# Shaping a nanobody against a Saprospiraceae methyltransferase domain

The target was a methyltransferase domain-containing protein from a Saprospiraceae bacterium. None of the binders described here was made or assayed, and all structures and binding effects are predictions.

Target sequence: MIGSKVTWWDRLLSHFKEVHLTTVEGSPNPTLQVSLVQNRFQLSTENAIYSFDDLYLNFGLAFKQLKLPPNDSKFLLLGLGLGSVPFILEREHDAHYHTTAVEVDEAVIMLAARFTFPRLTQRIEVIHADAEIFVKTNEGQYDLIVVDLFLDDIVPPYFETQVGMLRLKKLLSSEGLLLINRLYRNGSDKKRTTAFYENIFCKVFSNARFLDVGGNWILVAGNGVSDSVLR

Starting nanobody: QVQLQESGGGLVQPGGSLRLSCTASESILILDSMGWYRQISGKERELVARIKSLSGSTDYSDSVKGRFTITRDNTKNTVYLQMNSLKRGDTAVYYCNAIRPTPFEDEDIWGQGTQVTVSS

Predicted complex (target, then binder):
């Protein structure tokens, strides 16, 4: 990895421009870049931002609208990115879980371990695996499941099927909460996400909701979902 | 904090073999590399073998090439050093080392060491 130490000057400059830190080749991801922007670490590809510390607004805005599980709950994270989801949960919500993060791309794991994990107090169990294979072979029960799976800007097909959603439902504990990140940027994204939500997600989860977080929908379901705050 | 636990040291005759194990308290995928150093009595600690956690690439000191093999098992968070054709000069305390990456200063993590003694 061509990594330089982040200097005090890099942190200062990041308030005025994007400061490039490293580029790595992913597998299966395309080229991955880490930058410092507003003193936050951003992970991106050509077409997508995968993580951006506390400014990863997809989940930042979603978590503010939800009743999160209590500390020491079991949390399954499908798609680690740079680790913004656990970062937000710890920093903004004082949430400390027994977290299992599943990530297929070794480069992403390495980047999260370098740029995010040293700033966390909680320990994250990282599993290098394909998310579909993990979900199909895992027999755990989770109080929170977050699905943040993209290859660039494409969702793995299994996680758009009824079989995939039924499998996730089986992995939820009796009070478990499921969040799925979906693109909602342009007409194509909106059509695909709306179709998935109406034709599959709502059919599997009777209490299905979504949160519009600007350019994305966070689909919400599970036994712990409160009707008073959700659509 | 990552902690390292070594095992497998002991007494062995010249020409014999030993396998050292080092288990990390967290996933070794989050570490840049793991390896083995040794300290021969009266000398400074020296690199023996190192393996990158993700790529699996290895590096050996010249004194052990062809005799020692470093391997890993990511599912057990364990790195192994297979030591064959041991010589009296291999007698040392062997230390497991891991490098934890940070955006600032990388962190060296050390085990407590395990004694390997090659003697008849």
């Amino acid at each position: 990895m061509i990594g330089s130490k982040v200097t005090w000057w890099d942190r200062l400059l990041s308030h005025f421009k994007e400061v490039h830190l490293t580029t790595v080749e992913g597998s299966p991801n395309p080229t991955l870049q880490v930058s410092l922007v507003q003193n936050r670490f951003q992970l991106s590809t050509e077409n997508a931002i995968y993580s951006f510390d506390d400014l990863y607004l997809n989940f930042g805005l979603a978590f503010k609208q939800l009743k999160l599980p209590p500390n020491d709950s079991k949390f399954l994270l499908l798609g680690l990115g740079l680790g913004s989801v656990p970062f937000i949960l710890e920093r903004e919500h004082d949430a400390h879980y027994h977290t299992t993060a599943v990530e297929v791309d070794e480069a992403v794991i390495m980047l999260a371990a370098r740029f995010t994990f040293p700033r966390l107090t909680q320990r994250i169990e990282v599993i290098h695996a394909d998310a579909e294979i993990f979900v199909k072979t895992n027999e755990g029960q989770y109080d929170l499941i977050v699905v943040d799976l993209f290859l660039d800007d494409i969702v793995p097909p299994y996680f758009e099927t009824q079989v995939g959603m039924l499998r996730l439902k089986k992995l939820l504990s009796s009070e478990g909460l499921l969040l799925i990140n979906r693109l909602y940027r342009n007409g194509s994204d909106k059509k695909r996400t709306t179709a998935f939500y109406e034709n599959i997600f709502c059919k599997v989860f009777s209490n299905a909701r979504f949160l519009d977080v600007g350019g994305n929908w966070i689909l919400v379901a599970g036994n712990g979902v409160s009707d008073s705050v959700l659509r | 904090q990552v902690q390292l636990q070594e095992s497998g040291g002991g007494l062995v005759q010249p020409g014999g073999s030993l396998r050292l194990s080092c288990t990390a308290s967290e996933s070794i995928l989050i570490l840049d590399s793991m390896g083995w150093y040794r300290q021969i009595s009266g000398k400074e600690r020296e690199l023996v073998a190192r393996i990158k956690s993700l790529s699996g690439s290895t590096d050996y000191s010249d004194s052990v090439k062809g005799r020692f093999t470093i391997t890993r098992d990511n599912t057990k968070n364990t790195v192994y050093l297979q030591m064959n054709s041991l010589k009296r000069g291999d007698t040392a305390v062997y230390y497991c080392n891991a490098i934890r990456p940070t955006p600032f200063e990388d962190e060296d993590i050390w085990g407590q060491g395990t004694q390997v003694t090659v003697s008849s």

Numbering runs sequentially along each chain, without an antibody scheme.

The nanobody sat mainly against a helical stretch of the target. Its CDR3, from P101 to D106, reached target residues A113, R114, F115 and P118, along with F41 and the N-terminal loop at K5 and V6. L54 in CDR2 lay against target E106 and M110. In CDR1, I30 touched target F117 and E26 touched target R123, which also formed a hydrogen bond with the backbone of framework residue S25.

## I30M

Binder I30 rested against target F117. With methionine there, predicted binding was weaker. The variant could not be placed reliably, so its contacts were unknown. A flexible chain may fill this spot less well than branched isoleucine.

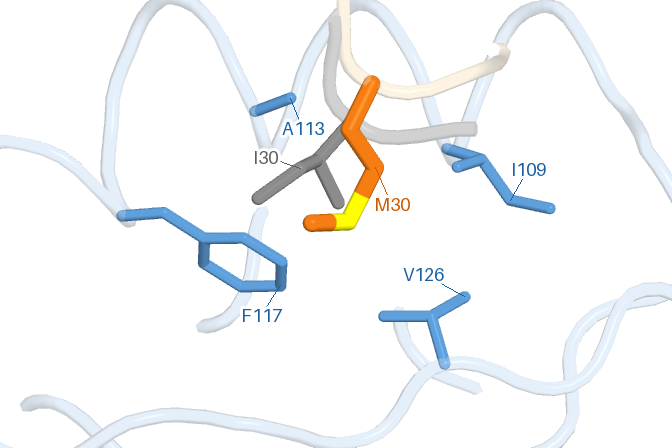
I30M with target I109, A113, F117 and V126, showing the old side chain in gray, the new one in orange and target residues in blue. Only one of the repeated predictions is pictured each time, with dashes for its possible hydrogen bonds; a bond that most other predictions lack is treated as absent in the text.

## S57R

S57, in the binder's CDR2, had no lasting contact with the target. Arginine made predicted binding much weaker and left the pose uncertain. The contacts did not explain this loss.

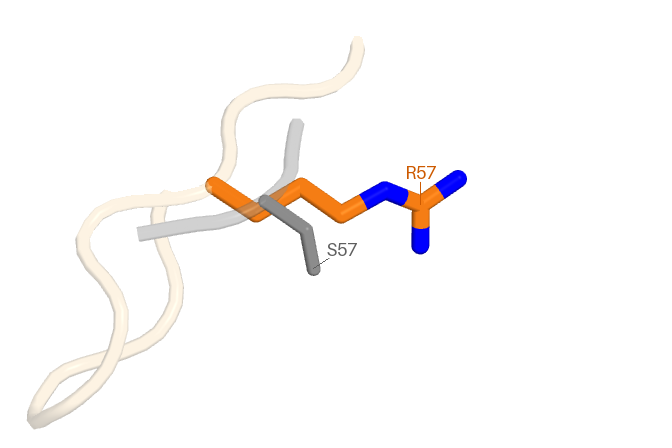
S57R, with no target residue near enough to be drawn.

## L54F

Binder L54 lay against target E106 and M110. Phenylalanine gave stronger predicted binding, and this variant became the best design so far. The ring kept both contacts and added target V24 and A107. Its broad face probably covered more of this largely nonpolar patch between helix and strand.

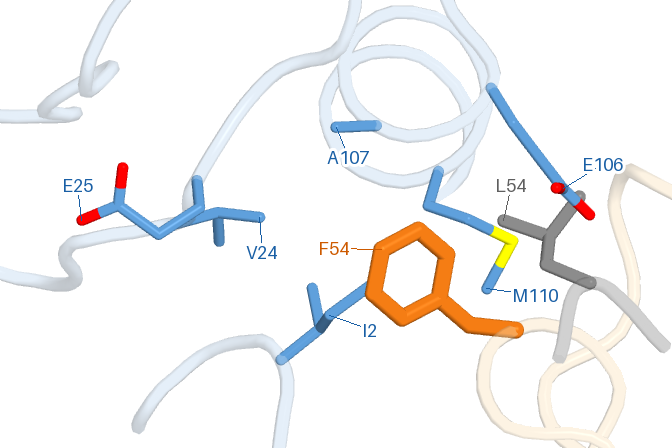
L54F with target I2, V24, E25, E106, A107 and M110.

## P101S

In CDR3, P101 sat against target A113 and R114. Predicted binding fell sharply with serine.

S101 formed hydrogen bonds with target K5 and R114, and binder L29, N74 and T102 gained contacts too. However, binder I30 lost target F117 and V126, and the salt bridge from binder D106 to R114 disappeared. Proline probably held the loop in a shape that supported the wider interface, which new hydrogen bonds could not replace.

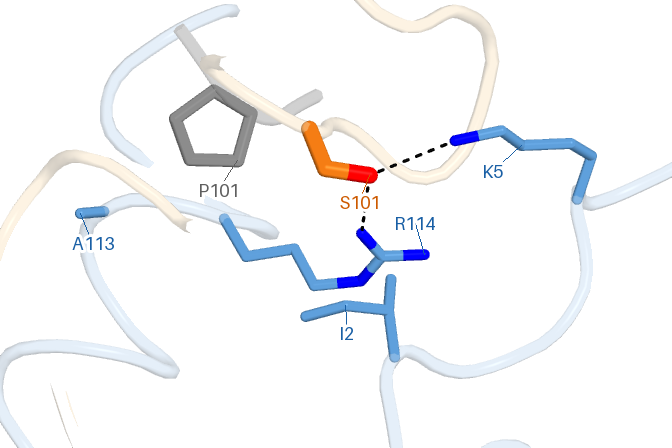
P101S with target I2, K5, A113 and R114.

## S55F

Binder S55, next to F54, did not touch the target consistently. Phenylalanine left predicted binding essentially unchanged, and the swap was not kept. F55 leaned on target A107 and M110, and its backbone formed a hydrogen bond with E106. F54 already touched all three, so a second ring may have had little to add.

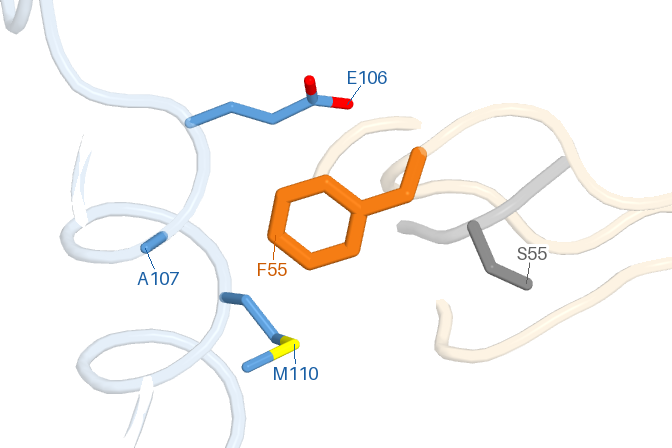
S55F with target E106, A107 and M110.

## D106Y

The binder's D106 formed a salt bridge with target R114. The tyrosine variant had much weaker predicted binding and no dependable pose. A neutral ring cannot supply that charge pairing, and its bulk may also have crowded the loop.

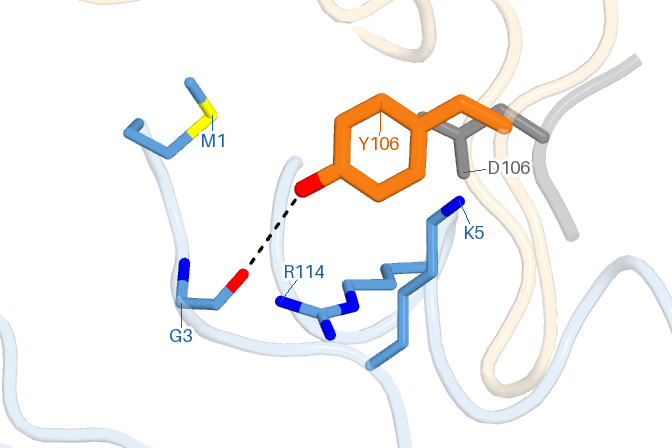
D106Y with target M1, G3, K5 and R114.

## P103W

Binder P103 nestled against target V6, F41 and F115, and shared a main-chain hydrogen bond with V6. Tryptophan made predicted binding far weaker, and the complex could not be modelled with confidence. Although the site is hydrophobic, it probably suited a compact ring that also constrained the backbone.

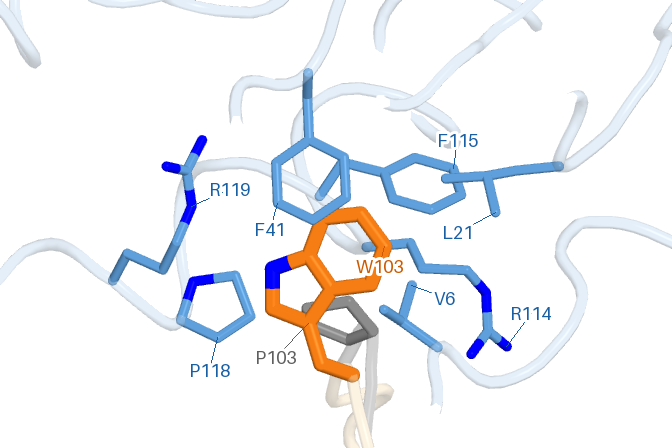
P103W, with the variant laid onto the earlier design's pose, beside target V6, L21, F41, R114, F115, P118 and R119.

## L29N

L29, in the binder's CDR1, touched target H128. Predicted binding weakened with asparagine. N29 lay against target V126 instead and formed a hydrogen bond with its backbone. That polar bond apparently did not repay the loss of leucine's nonpolar contact.

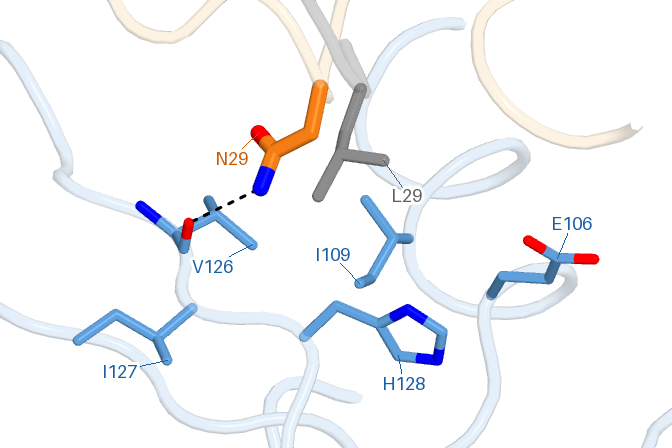
L29N with target E106, I109, V126, I127 and H128.

## F54V

Binder F54 covered target V24, E106, A107 and M110. Shrinking it to valine led to much weaker predicted binding. V54 retained only M110, while binder I30 lost target V126 and binder F104 gained target R11. Valine was probably too short to span the patch, and the distant changes suggested that the nanobody had shifted.

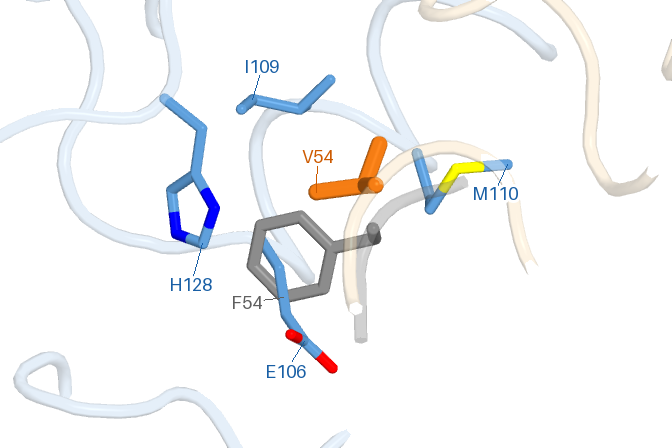
F54V, with the old binder laid onto the new pose, beside target E106, I109, M110 and H128.

## E26D

In the best design so far, binder E26 lay against target R123 and formed a salt bridge with it. Aspartate made predicted binding stronger, and the swap was carried forward alongside L54F. D26 made the same contacts, so these alone did not explain the gain. A shorter acid may have held the charge pair with less loss of flexibility.

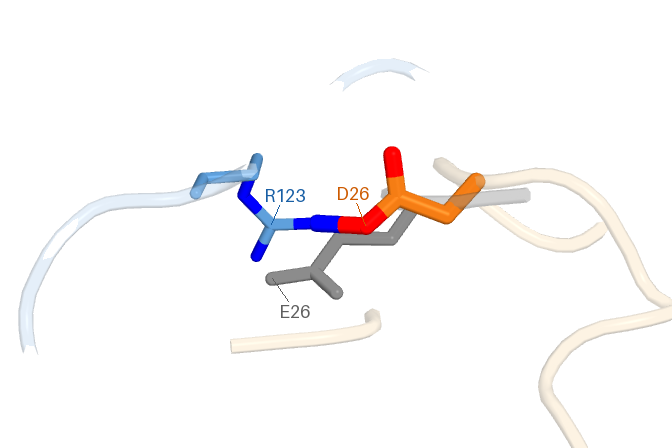
E26D with target R123.

## F54W

Tryptophan replaced binder F54, which touched target V24, E106, A107 and M110. The result was weaker predicted binding.

W54 kept E106 and M110 but traded V24 and A107 for I109 and H128. Binder L29 lost those same two target residues, and I30 lost V126. The larger ring seemed to displace CDR1. Together with the leucine and valine results, this suggested a size optimum near phenylalanine.

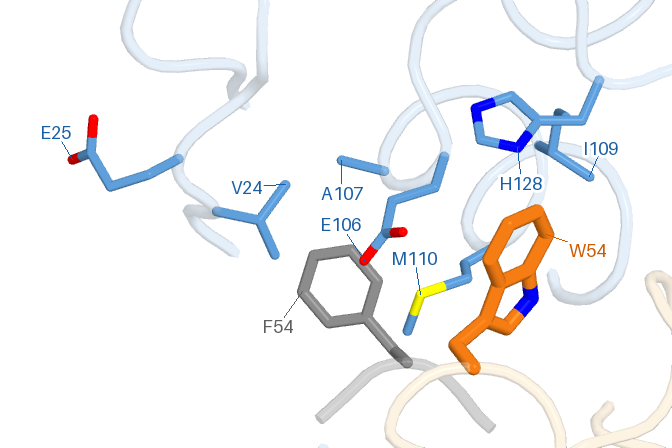
F54W with target V24, E25, E106, A107, I109, M110 and H128.

## P103D

Binder P103 now touched target F41, F115 and P118, and still had its main-chain bond to V6. With aspartate, predicted binding was much weaker.

D103 kept only P118. Binder F54 lost target E106 and A107, and P101 lost A113, despite new contacts from F54 to target I2 and from binder N74 to target E106. A charge probably suited this aromatic site poorly. As with tryptophan, losing proline's shape may also have unsettled the loop.

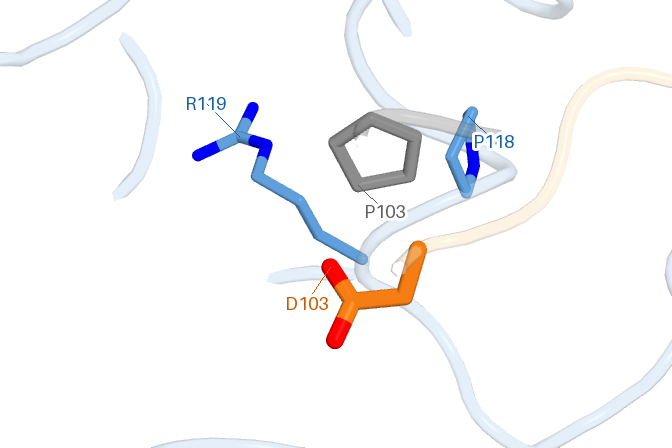
P103D, with the old binder laid onto the new pose, beside target P118 and R119.

## F104L

Binder F104 rested on target V6. Predicted binding became far weaker with leucine, and no reliable pose emerged. Hydrophobicity alone seemed insufficient, so the flat ring may have been needed to cover V6 or brace CDR3.

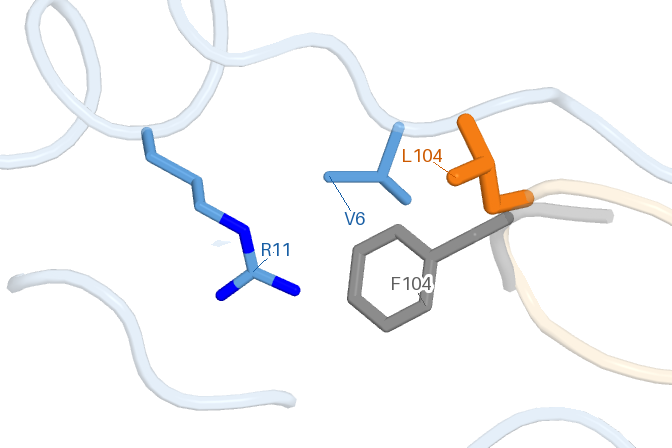
F104L with target V6 and R11.

## T102Y

Binder T102 touched target P118, and its backbone formed a hydrogen bond with R114. Tyrosine brought much weaker predicted binding and an uncertain placement. A large ring between the two prolines may have kept the backbone from approaching R114.

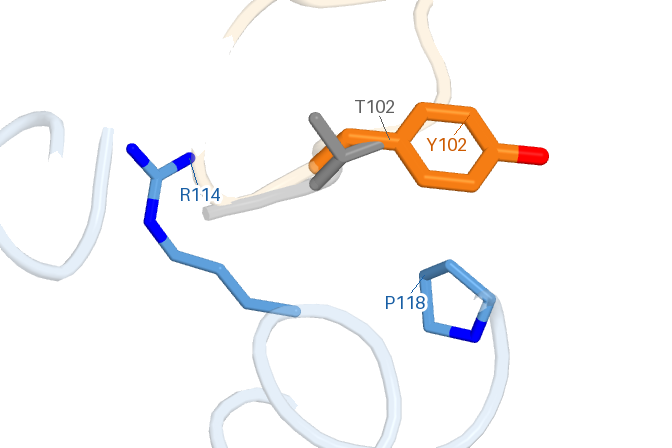
T102Y with target R114 and P118.

## S27G

S27, in the binder's CDR1, only grazed target V126. Predicted binding was weaker with glycine. G27 made no persistent contact, binder L29 lost target I109 and H128, and F54 lost V24. Glycine probably loosened the loop that positioned L29.

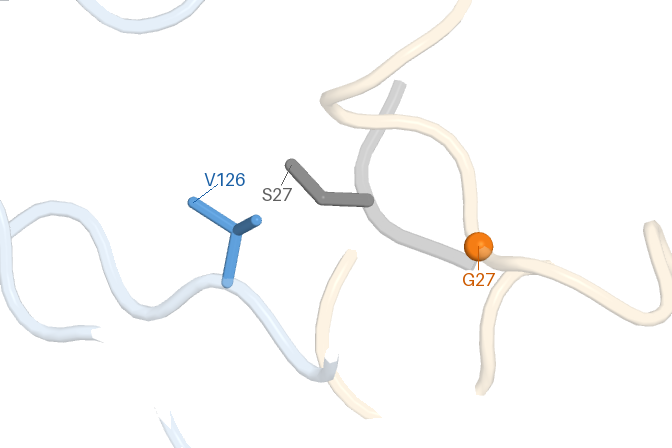
S27G with target V126.

## The resulting design

The best design overall was E26D+L54F. Its predicted binding was much stronger than that of the starting nanobody, and its interface was modelled with moderate confidence.

Final nanobody: QVQLQESGGGLVQPGGSLRLSCTASDSILILDSMGWYRQISGKERELVARIKSFSGSTDYSDSVKGRFTITRDNTKNTVYLQMNSLKRGDTAVYYCNAIRPTPFEDEDIWGQGTQVTVSS

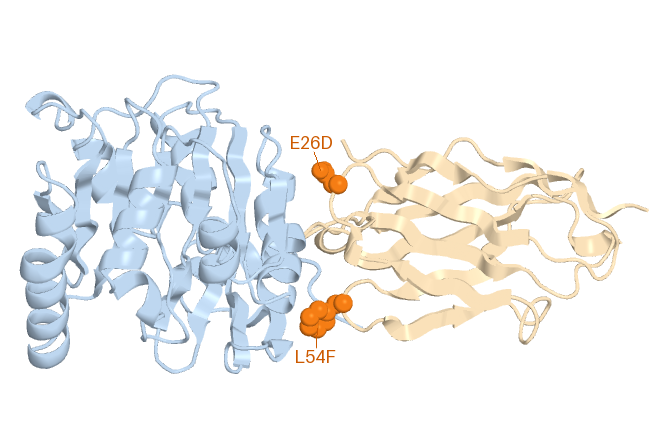
The whole final complex, with the target in pale blue, the binder in pale orange and the side chains that differ from the start as orange spheres.

## What this target wants

The predictions favored keeping CDR3 intact. Binder P101, T102 and P103 fitted closely around target A113 to P118, with P103 also reaching F41 and the backbone of V6. F104 supplied an aromatic face against V6. Every swap tried in this loop greatly weakened predicted binding.

They also favored nonpolar side chains of the right size nearby: phenylalanine at binder position 54 over target V24, A107 and M110, leucine at 29 against I109 and H128, and isoleucine at 30 against A113, F117 and V126.

Acidic binder residues met the target's positive charges, with aspartate preferred at 26 for R123 and at 106 for R114. Binder D32 also paired with R114, and E105 with K5, though neither was varied.

The predictions argued against replacing either CDR3 proline, putting bulky rings at 102, 103 or 106, using valine or tryptophan at 54, and introducing glycine at 27 or arginine at 57. New contacts were no guarantee of stronger predicted binding, particularly when established ones were lost.